The starting design was an 84-residue minibinder that lay with its third helix across the strands of the target, a DUF11 domain-containing protein from Alphaproteobacteria.

Target sequence: MFNYLPRITRIIPAVIASSLLGAAAQADALTSNFSYRIVQPAADGGEELIERSSVRPGEVIQYRIRHENVSDEGLSGIVVMARVPQGASMTFGAQSTSVPAVFEVQAEMDPEQDGLEWSSLPAMRRVAGADGRMTQEPLPESEVTAVRWVLTEPLPAGESALNTYRVRVN

Starting binder sequence: DEDEDEYYYDLPDPEELIEEVEREFRRRLARVVREFEEGRISEEEFRRRLQVVAQLRISEMNEVASEIQFRRLLGRPRRRRRRR

Predicted starting complex, target first:
């Protein structure tokens, strides 16, 4: 402990002075790539994933998030997060992950609690029923503001996790 | 009431979304650094907190990326309330 300050001081100026590049220095561990595809129905009843530069109301976007462990050791405690954009609704059940993880959605689920809550699927929310008593009902897809995957095992050195979720344009 | 373009008015510019993530990252980093310089946390805890701060930056950047890409897919904003 007695020598921590000198070492930390040398580390600290480099990270702080570099500011934005401090994120690159913390890339001692993890990099991320965010991309998308448009989901279209195929004539055979299946799906086709395409690239386009525009979308219309009612179309479905699949967002794709790739995290890569670029360090030489396994990483624990990874949480992959993304938003549901304003103007789009989550599509429950259409998410995927390539690694062991717990998927959760964020929304206002309890009006008596401050802030937004996270829940696995199926998700519920509390609302006042017709008789005024608080009841639970399924969380509407339109209420989801964000999604996350909580990785339940370390991501090995040099390995990637691919996580995808879908939203429908309102 | 409303104008199908109203949500364009309410959304921050992509640069502002990115800058907010970077500003929060710098703020969190500075706090961890200060706590260590003042002897309130060990070197081990300092390294652990740096990793948490770094992962938060990545997570928050991914959160804004979906918004930015969505806007691009919808096309350019219309009816920006500028006010000059």
């Amino acid at each position: 402990m007695f020598n921590y300050l000198p070492r930390i001081t040398r580390i600290i100026p480099a990270v702080i002075a570099s500011s934005l590049l401090g994120a690159a220095a913390q890339a001692d561990a993890l990099t991320s790539n965010f991309s998308y595809r448009i989901v279209q129905p195929a004539a055979d009843g299946g799906e086709e994933l395409i690239e386009r530069s525009s979308v219309r109301p009612g179309e479905v976007i699949q967002y794709r998030i790739r995290h890569e462990n670029v360090s030489d050791e396994g990483l624990s405690g990874i949480v992959v997060m993304a938003r549901v954009p304003q103007g789009a609704s989550m599509t429950f059940g259409a998410q995927s992950t390539s690694v062991p993880a717990v998927f959760e959605v964020q929304a206002e689920m309890d009006p008596e609690q401050d802030g937004l809550e996270w829940s696995s699927l199926p998700a519920m929310r509390r609302v006042a029923g017709a008789d005024g008593r608080m009841t639970q009902e399924p969380l509407p897809e339109s209420e989801v503001t964000a999604v996350r995957w909580v990785l339940t095992e370390p991501l090995p050195a040099g390995e990637s996790a691919l996580n995808t979720y879908r939203v429908r344009v309102n | 009431d409303e104008d199908e373009d109203e949500y364009y008015y309410d959304l921050p510019d992509p640069e502002e979304l990115i800058e907010e993530v970077e500003r929060e990252f710098r703020r969190r980093l500075a706090r961890v650094v200060r706590e260590f310089e003042e002897g309130r946390i060990s070197e081990e805890e300092f390294r652990r907190r740096l990793q948490v701060v770094a992962q938060l930056r990545i997570s928050e950047m991914n959160e804004v990326a979906s918004e930015i890409q969505f806007r691009r897919l919808l096309g350019r904003p219309r009816r920006r309330r500028r006010r000059r």

The structures and outcomes described here all came from computation, and none was checked in the laboratory.

Along that helix, the binder's I58 rested on target L30 and H67, and its S59 reached the backbone of target V79. Binder N62, A65 and S66 gathered around target F34, while binder Q69 touched target Y36. Toward the end of the helix, binder F70 lay against target I61, P85, G87, A88 and V169, with binder L73 beside it. Each step mutated the binder and was compared with the template, the best design up to that point.

The first step, N62V/L73Y, gave a large predicted loss. In the template, N62 had hydrogen-bonded to target S32 and touched F34. Binder L73 had nestled among target Y36, S53, S54, V55 and I61, its backbone bonded to that of V55. The variant could not be placed on the target with confidence, so its contacts are unknown. Valine cannot make the side-chain hydrogen bond, and tyrosine may have been too bulky for the leucine's niche, but the two effects could not be separated.

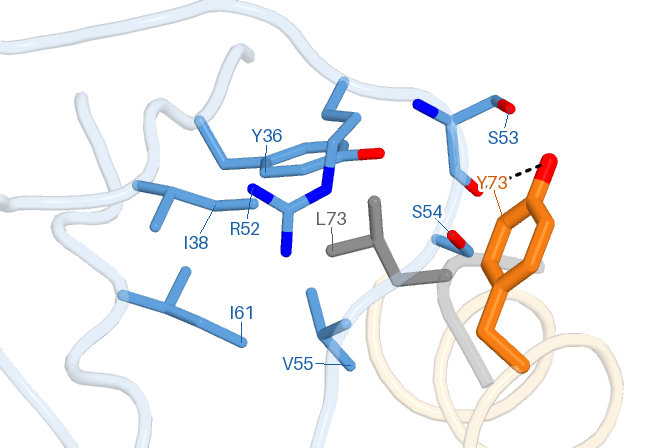
L73Y is shown among target Y36, S53, S54, V55 and I61, with the old side chain in gray, the new one in orange and the target's residues in blue. Dashes in these pictures mark polar contacts in a single prediction; a bond that most other predictions lack is treated as absent in the text.

A65Q/L73E was also expected to be a much weaker binder, and again no reliable binding mode emerged. Glutamine needs more room than A65 had occupied against target F34. Glutamate at binder position 73 would bring a charge into largely nonpolar surroundings, where shedding its water is costly. Either mutation could have been responsible.

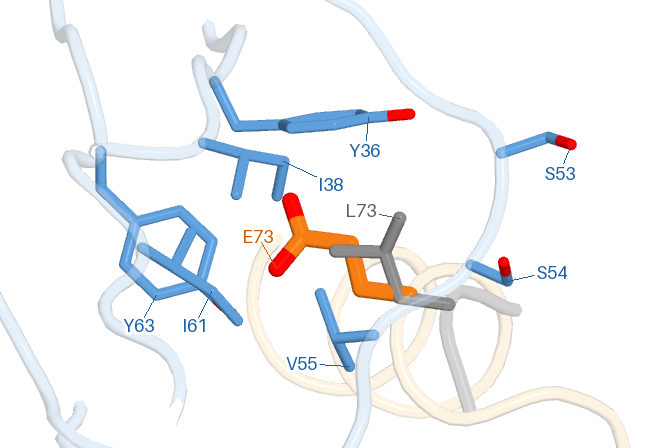
L73E, laid onto the earlier design's pose, is shown near target Y36, V55, I61 and Y63.

Next came E63L, which was predicted to be deleterious. The leucine touched the same target residues as the glutamate, M81, A82 and R83. Elsewhere, binder E67 gained contact with R83, and binder N62 lost contact with target F34. An acidic side chain may suit the neighborhood of that arginine better than a hydrocarbon does, although no salt bridge was seen there in the template.

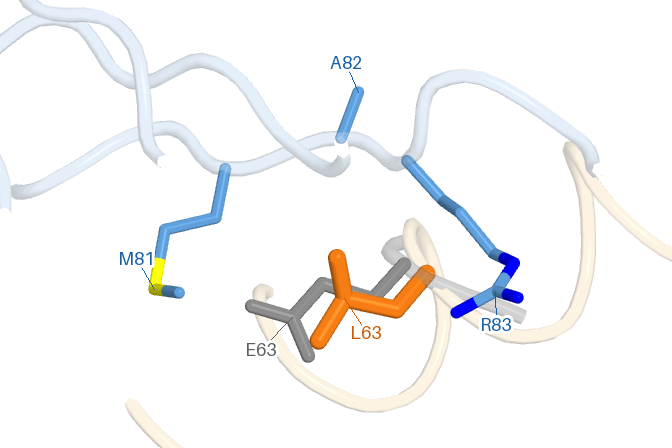
E63L is shown beside target M81, A82 and R83.

The fourth step, A54Q/Q69I, produced a predicted gain. Both positions lie in the third helix. A54 had made no lasting contact, whereas the longer glutamine reached target A27 and hydrogen-bonded to the backbone of target L30. Binder Q69 had touched only Y36, whereas isoleucine met target F34, Y36 and Y63. A branched hydrocarbon is a natural partner for such a cluster of aromatic rings. Each mutation added plausible interactions, so neither could take sole credit, and both entered the template.

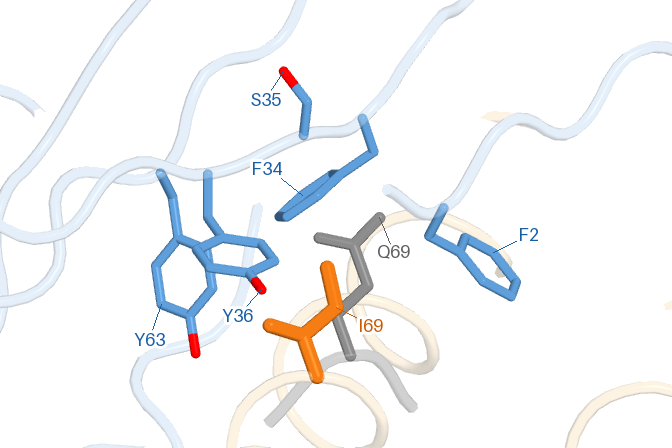
Q69I is shown with target F34, Y36 and Y63.

With F46L/Q55I, the binder was expected to be weaker. F46 had only grazed target A23 and Q26, and leucine made no persistent contact. Isoleucine at binder position 55 leaned on target I78, just as glutamine had. Although binder E63 traded its packing on target R83 for a salt bridge, binder Q54 lost its bond to the L30 backbone and binder V33 left target L20. Those indirect losses may have mattered more than the local changes.

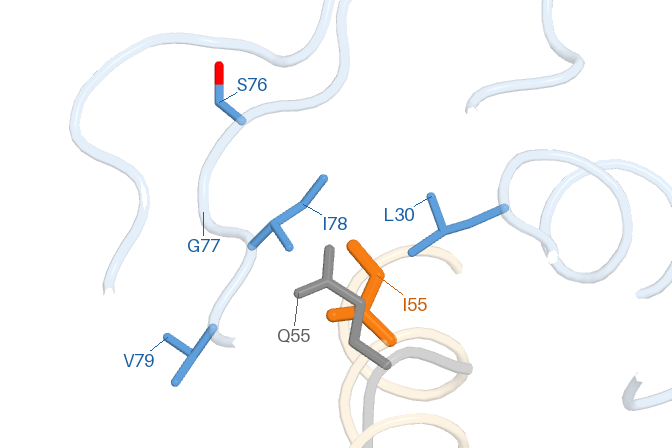
Q55I is shown near target G77, I78 and V79.

I69K/L73I was predicted to be strongly deleterious, and left no trustworthy model of the complex. Lysine put a charge where isoleucine had been lying against the target's aromatic cluster. The mutation at binder position 73 kept the hydrophobic character, but moved the branch point closer to the backbone, which could spoil a close fit. All three variants that replaced L73 had fared badly, though each carried a second mutation.

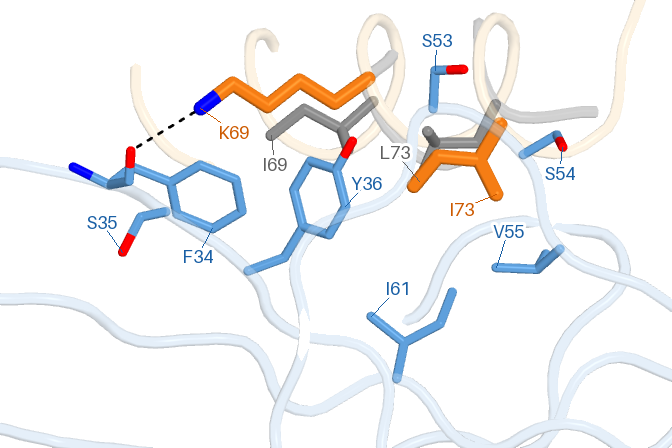
L73I and I69K are shown with target F34, Y36, V55 and I61.

In the seventh step, Q51A/F70V brought a predicted loss. Alanine gave up the hydrogen bond from binder Q51 to the backbone of target S76. Valine kept only target P85 from the broad patch that F70 had covered, losing I61, G87, A88 and V169. Binder V33 also came away from target L20. Both shorter side chains removed interactions, and either could have contributed.

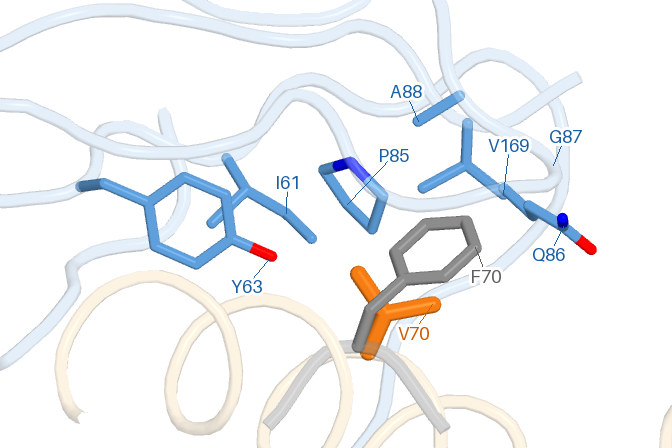
F70V is shown with target I61, P85, G87, A88 and V169.

R57D/N62S was likewise expected to bind more weakly. Neither arginine nor aspartate at binder position 57 held a steady contact. Serine at position 62 kept target F34, added I65, and made hydrogen bonds involving target Y63 and the M81 backbone. However, the binder had adopted a different pose, so these contacts belonged to another arrangement and were not simple additions to the old one. They did not by themselves explain the loss.

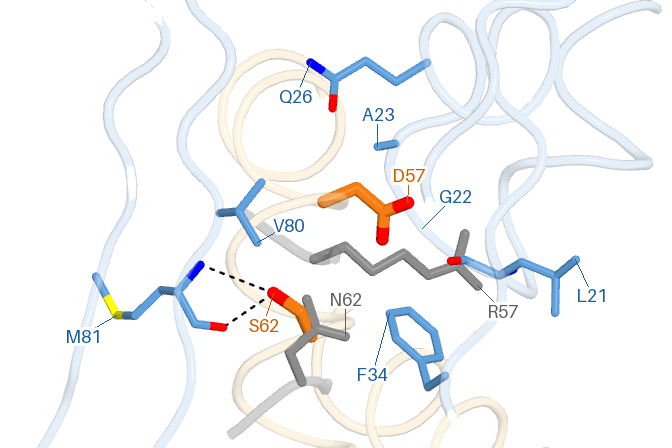
N62S and R57D are shown with target A23, Q26, F34, V80 and M81.

The single mutation S59N was predicted to be beneficial. In the template, this serine in the third helix only brushed target M81. Asparagine settled against M81 and hydrogen-bonded to the backbone of both V79 and M81. Its amide reaches farther than a serine hydroxyl and can both donate and accept hydrogen bonds, which probably suited the available backbone groups of this target strand. S59N joined A54Q/Q69I in the template.

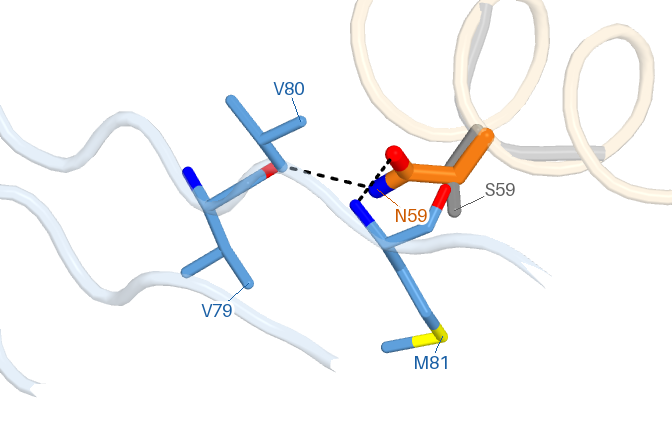
S59N is shown alongside target V79, V80 and M81.

R76K, in the tenth step, was predicted to be neutral. This position lies in the loop after the binder's third helix, and neither side chain engaged the target consistently. Exchanging one positive residue for another there gave no reason to change the template.

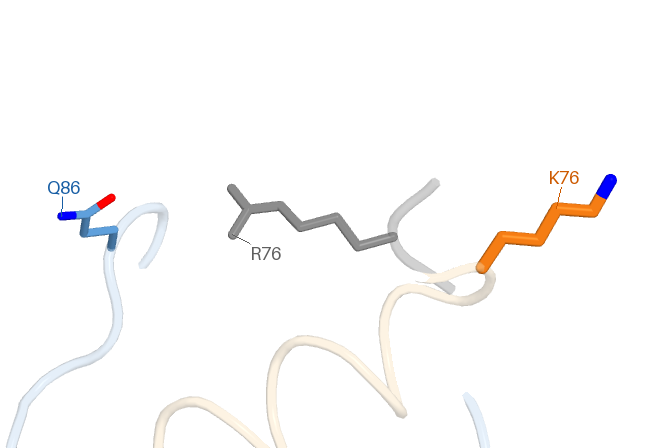
R76K is shown with target Q86.

For F46M/L74I, the prediction was again neither a gain nor a loss. Methionine gave up the contact between binder F46 and target A23. Binder L74 had rested on target V55, while isoleucine only skimmed V55 and V169, and binder N62 picked up target A82. These contacts at the margins seemed to tolerate some change, and neither mutation was kept.

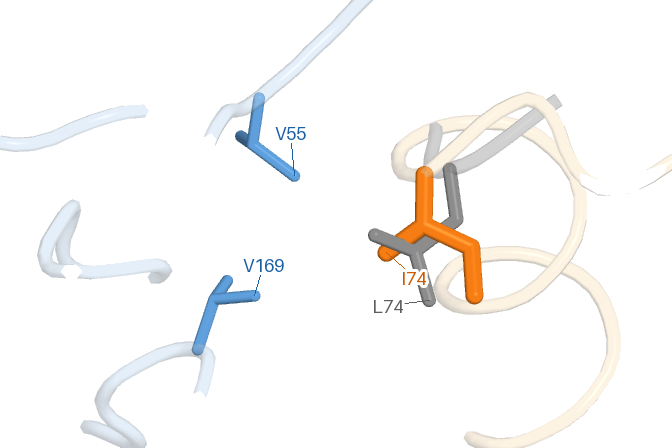
L74I is shown near target V55 and V169.

A predicted loss followed from F25L/L50A. Position 25, in the binder's second helix, had no regular contact before or after. L50, in the third helix, had lain against target A23 and Q26, which alanine no longer reached. The binder shifted, and its Q54 lost hydrogen bonds to the backbone of target A27 and L30. L50 may have braced this end of the interface, although F25L could also have altered the binder's own packing.

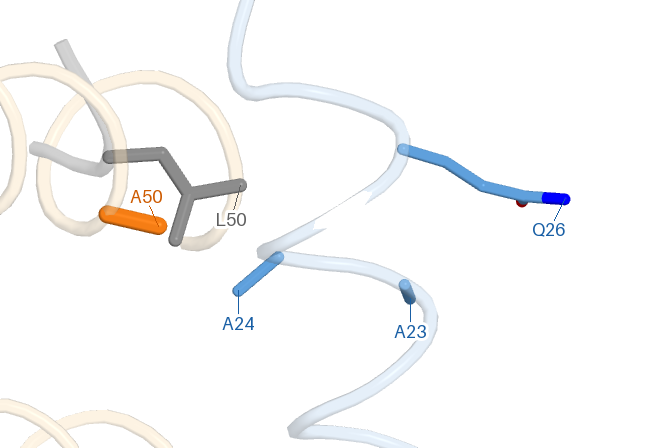
L50A is shown with target A23, A24 and Q26.

The thirteenth step, R57N/I58A, was predicted to be neutral. Binder R57 had only a faint contact with target D28, and asparagine had none. I58 had covered target L30, S32 and H67, whereas alanine just grazed the last two. As the binder shifted, its Q54 lost target A27 and L30, and its V33 lost target L20. Meanwhile binder Q55 gained target I78 and binder N62 gained target A82, which may have compensated. The template stayed as it was.

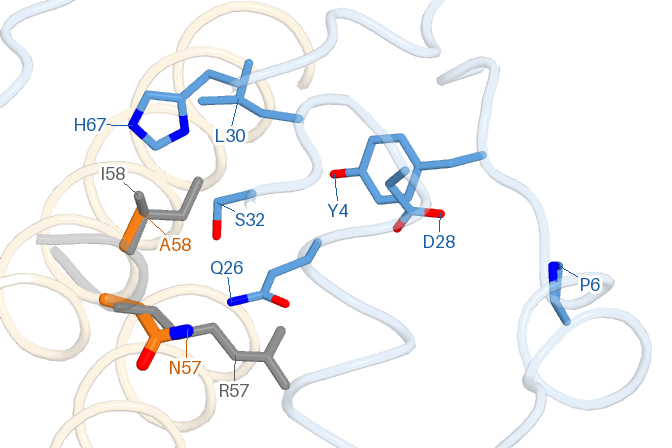
I58A and R57N are shown with target D28, L30, S32 and H67.

M61Q/F70L was expected to bind about as well as the template, and was not carried forward. Binder position 61 stayed clear of the target with either side chain. Leucine at position 70 retained target P85 and G87 but lost I61, A88 and V169, while binder E67 gained contact with P85 and a hydrogen bond to the target's Q86 backbone. Leucine reached more of this loop than valine had, so an aromatic ring appeared not to be essential.

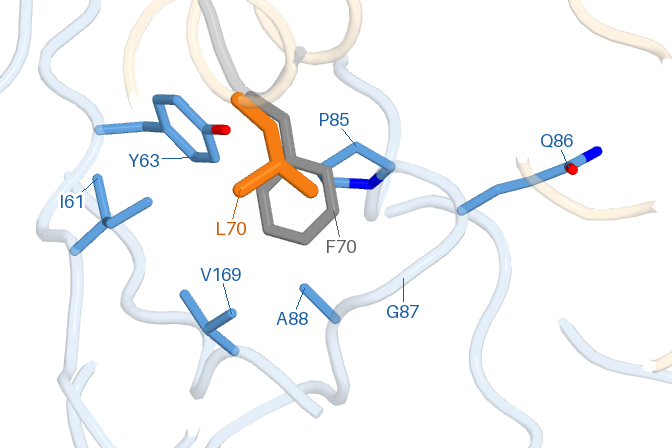
F70L is shown with target I61, P85, G87, A88 and V169.

S66P/E67Q gave a predicted gain. Proline kept the serine's contacts with target F34 and Y63, as well as the hydrogen bond from the binder's backbone to Y63. It replaced a hydrogen bond to the target's R83 backbone with packing against that residue. Proline often disrupts helices, but here its nonpolar ring may have suited the aromatic surface. Binder E67 had scarcely met target P85 and Q86, whereas glutamine lay against both and bonded to the Q86 backbone.

Nearby, binder N62 gained contact with target A82 and a bond between its own backbone and that of R83, and binder Q51 reached target L75. Binder Q54 lost its bond to target A27, and binder E63 lost contact with R83. The share of each mutation remained unknown, and both were kept.

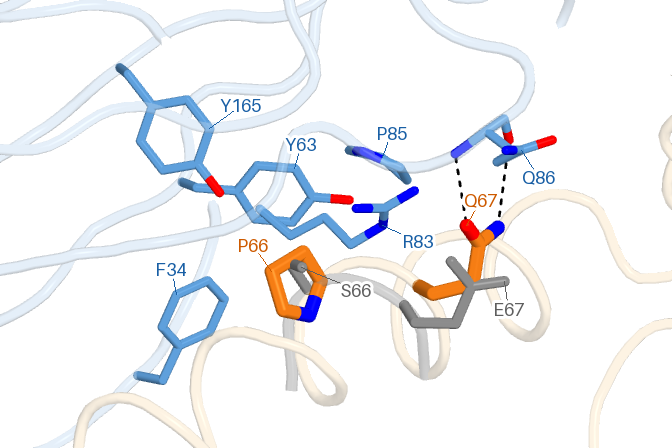
S66P and E67Q are shown with target F34, Y63, R83, P85 and Q86.

The best design overall therefore carried A54Q/S59N/S66P/E67Q/Q69I. It had a confidently modelled interface and was expected to be a much stronger binder than the starting design.

Final binder sequence: DEDEDEYYYDLPDPEELIEEVEREFRRRLARVVREFEEGRISEEEFRRRLQVVQQLRINEMNEVAPQIIFRRLLGRPRRRRRRR

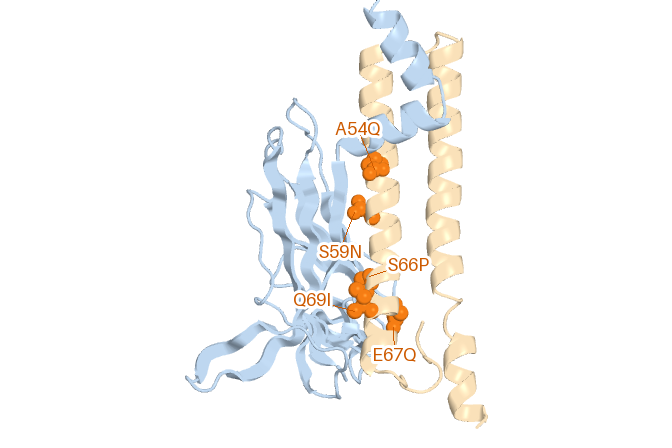
The whole final complex is shown with the target in pale blue, the binder in pale orange and the side chains that differ from the start as orange spheres.

For this target, the predictions favored a long helix that combined hydrophobic packing with hydrogen bonds to the target's backbone. On the hydrophobic side, they favored binder L73 beside target Y36, V55 and I61, isoleucine at binder position 69 against target F34, Y36 and Y63, and phenylalanine or leucine at binder position 70 over target P85. Compact A65 and P66 sat against target F34, and binder L50 covered target A23 and Q26.

On the polar side, they favored amides: binder Q54 for target L30, binder N59 and N62 for the strand from V79 to R83, and binder Q67 for target Q86. Of these, only N59 was supported by a single mutation.

The predictions argued against leucine in place of binder E63. With less certainty, because the mutations came in pairs, they also argued against replacing binder L73 or N62, putting a charge at position 69, shrinking position 70 to valine, or trimming L50 or Q51 to alanine.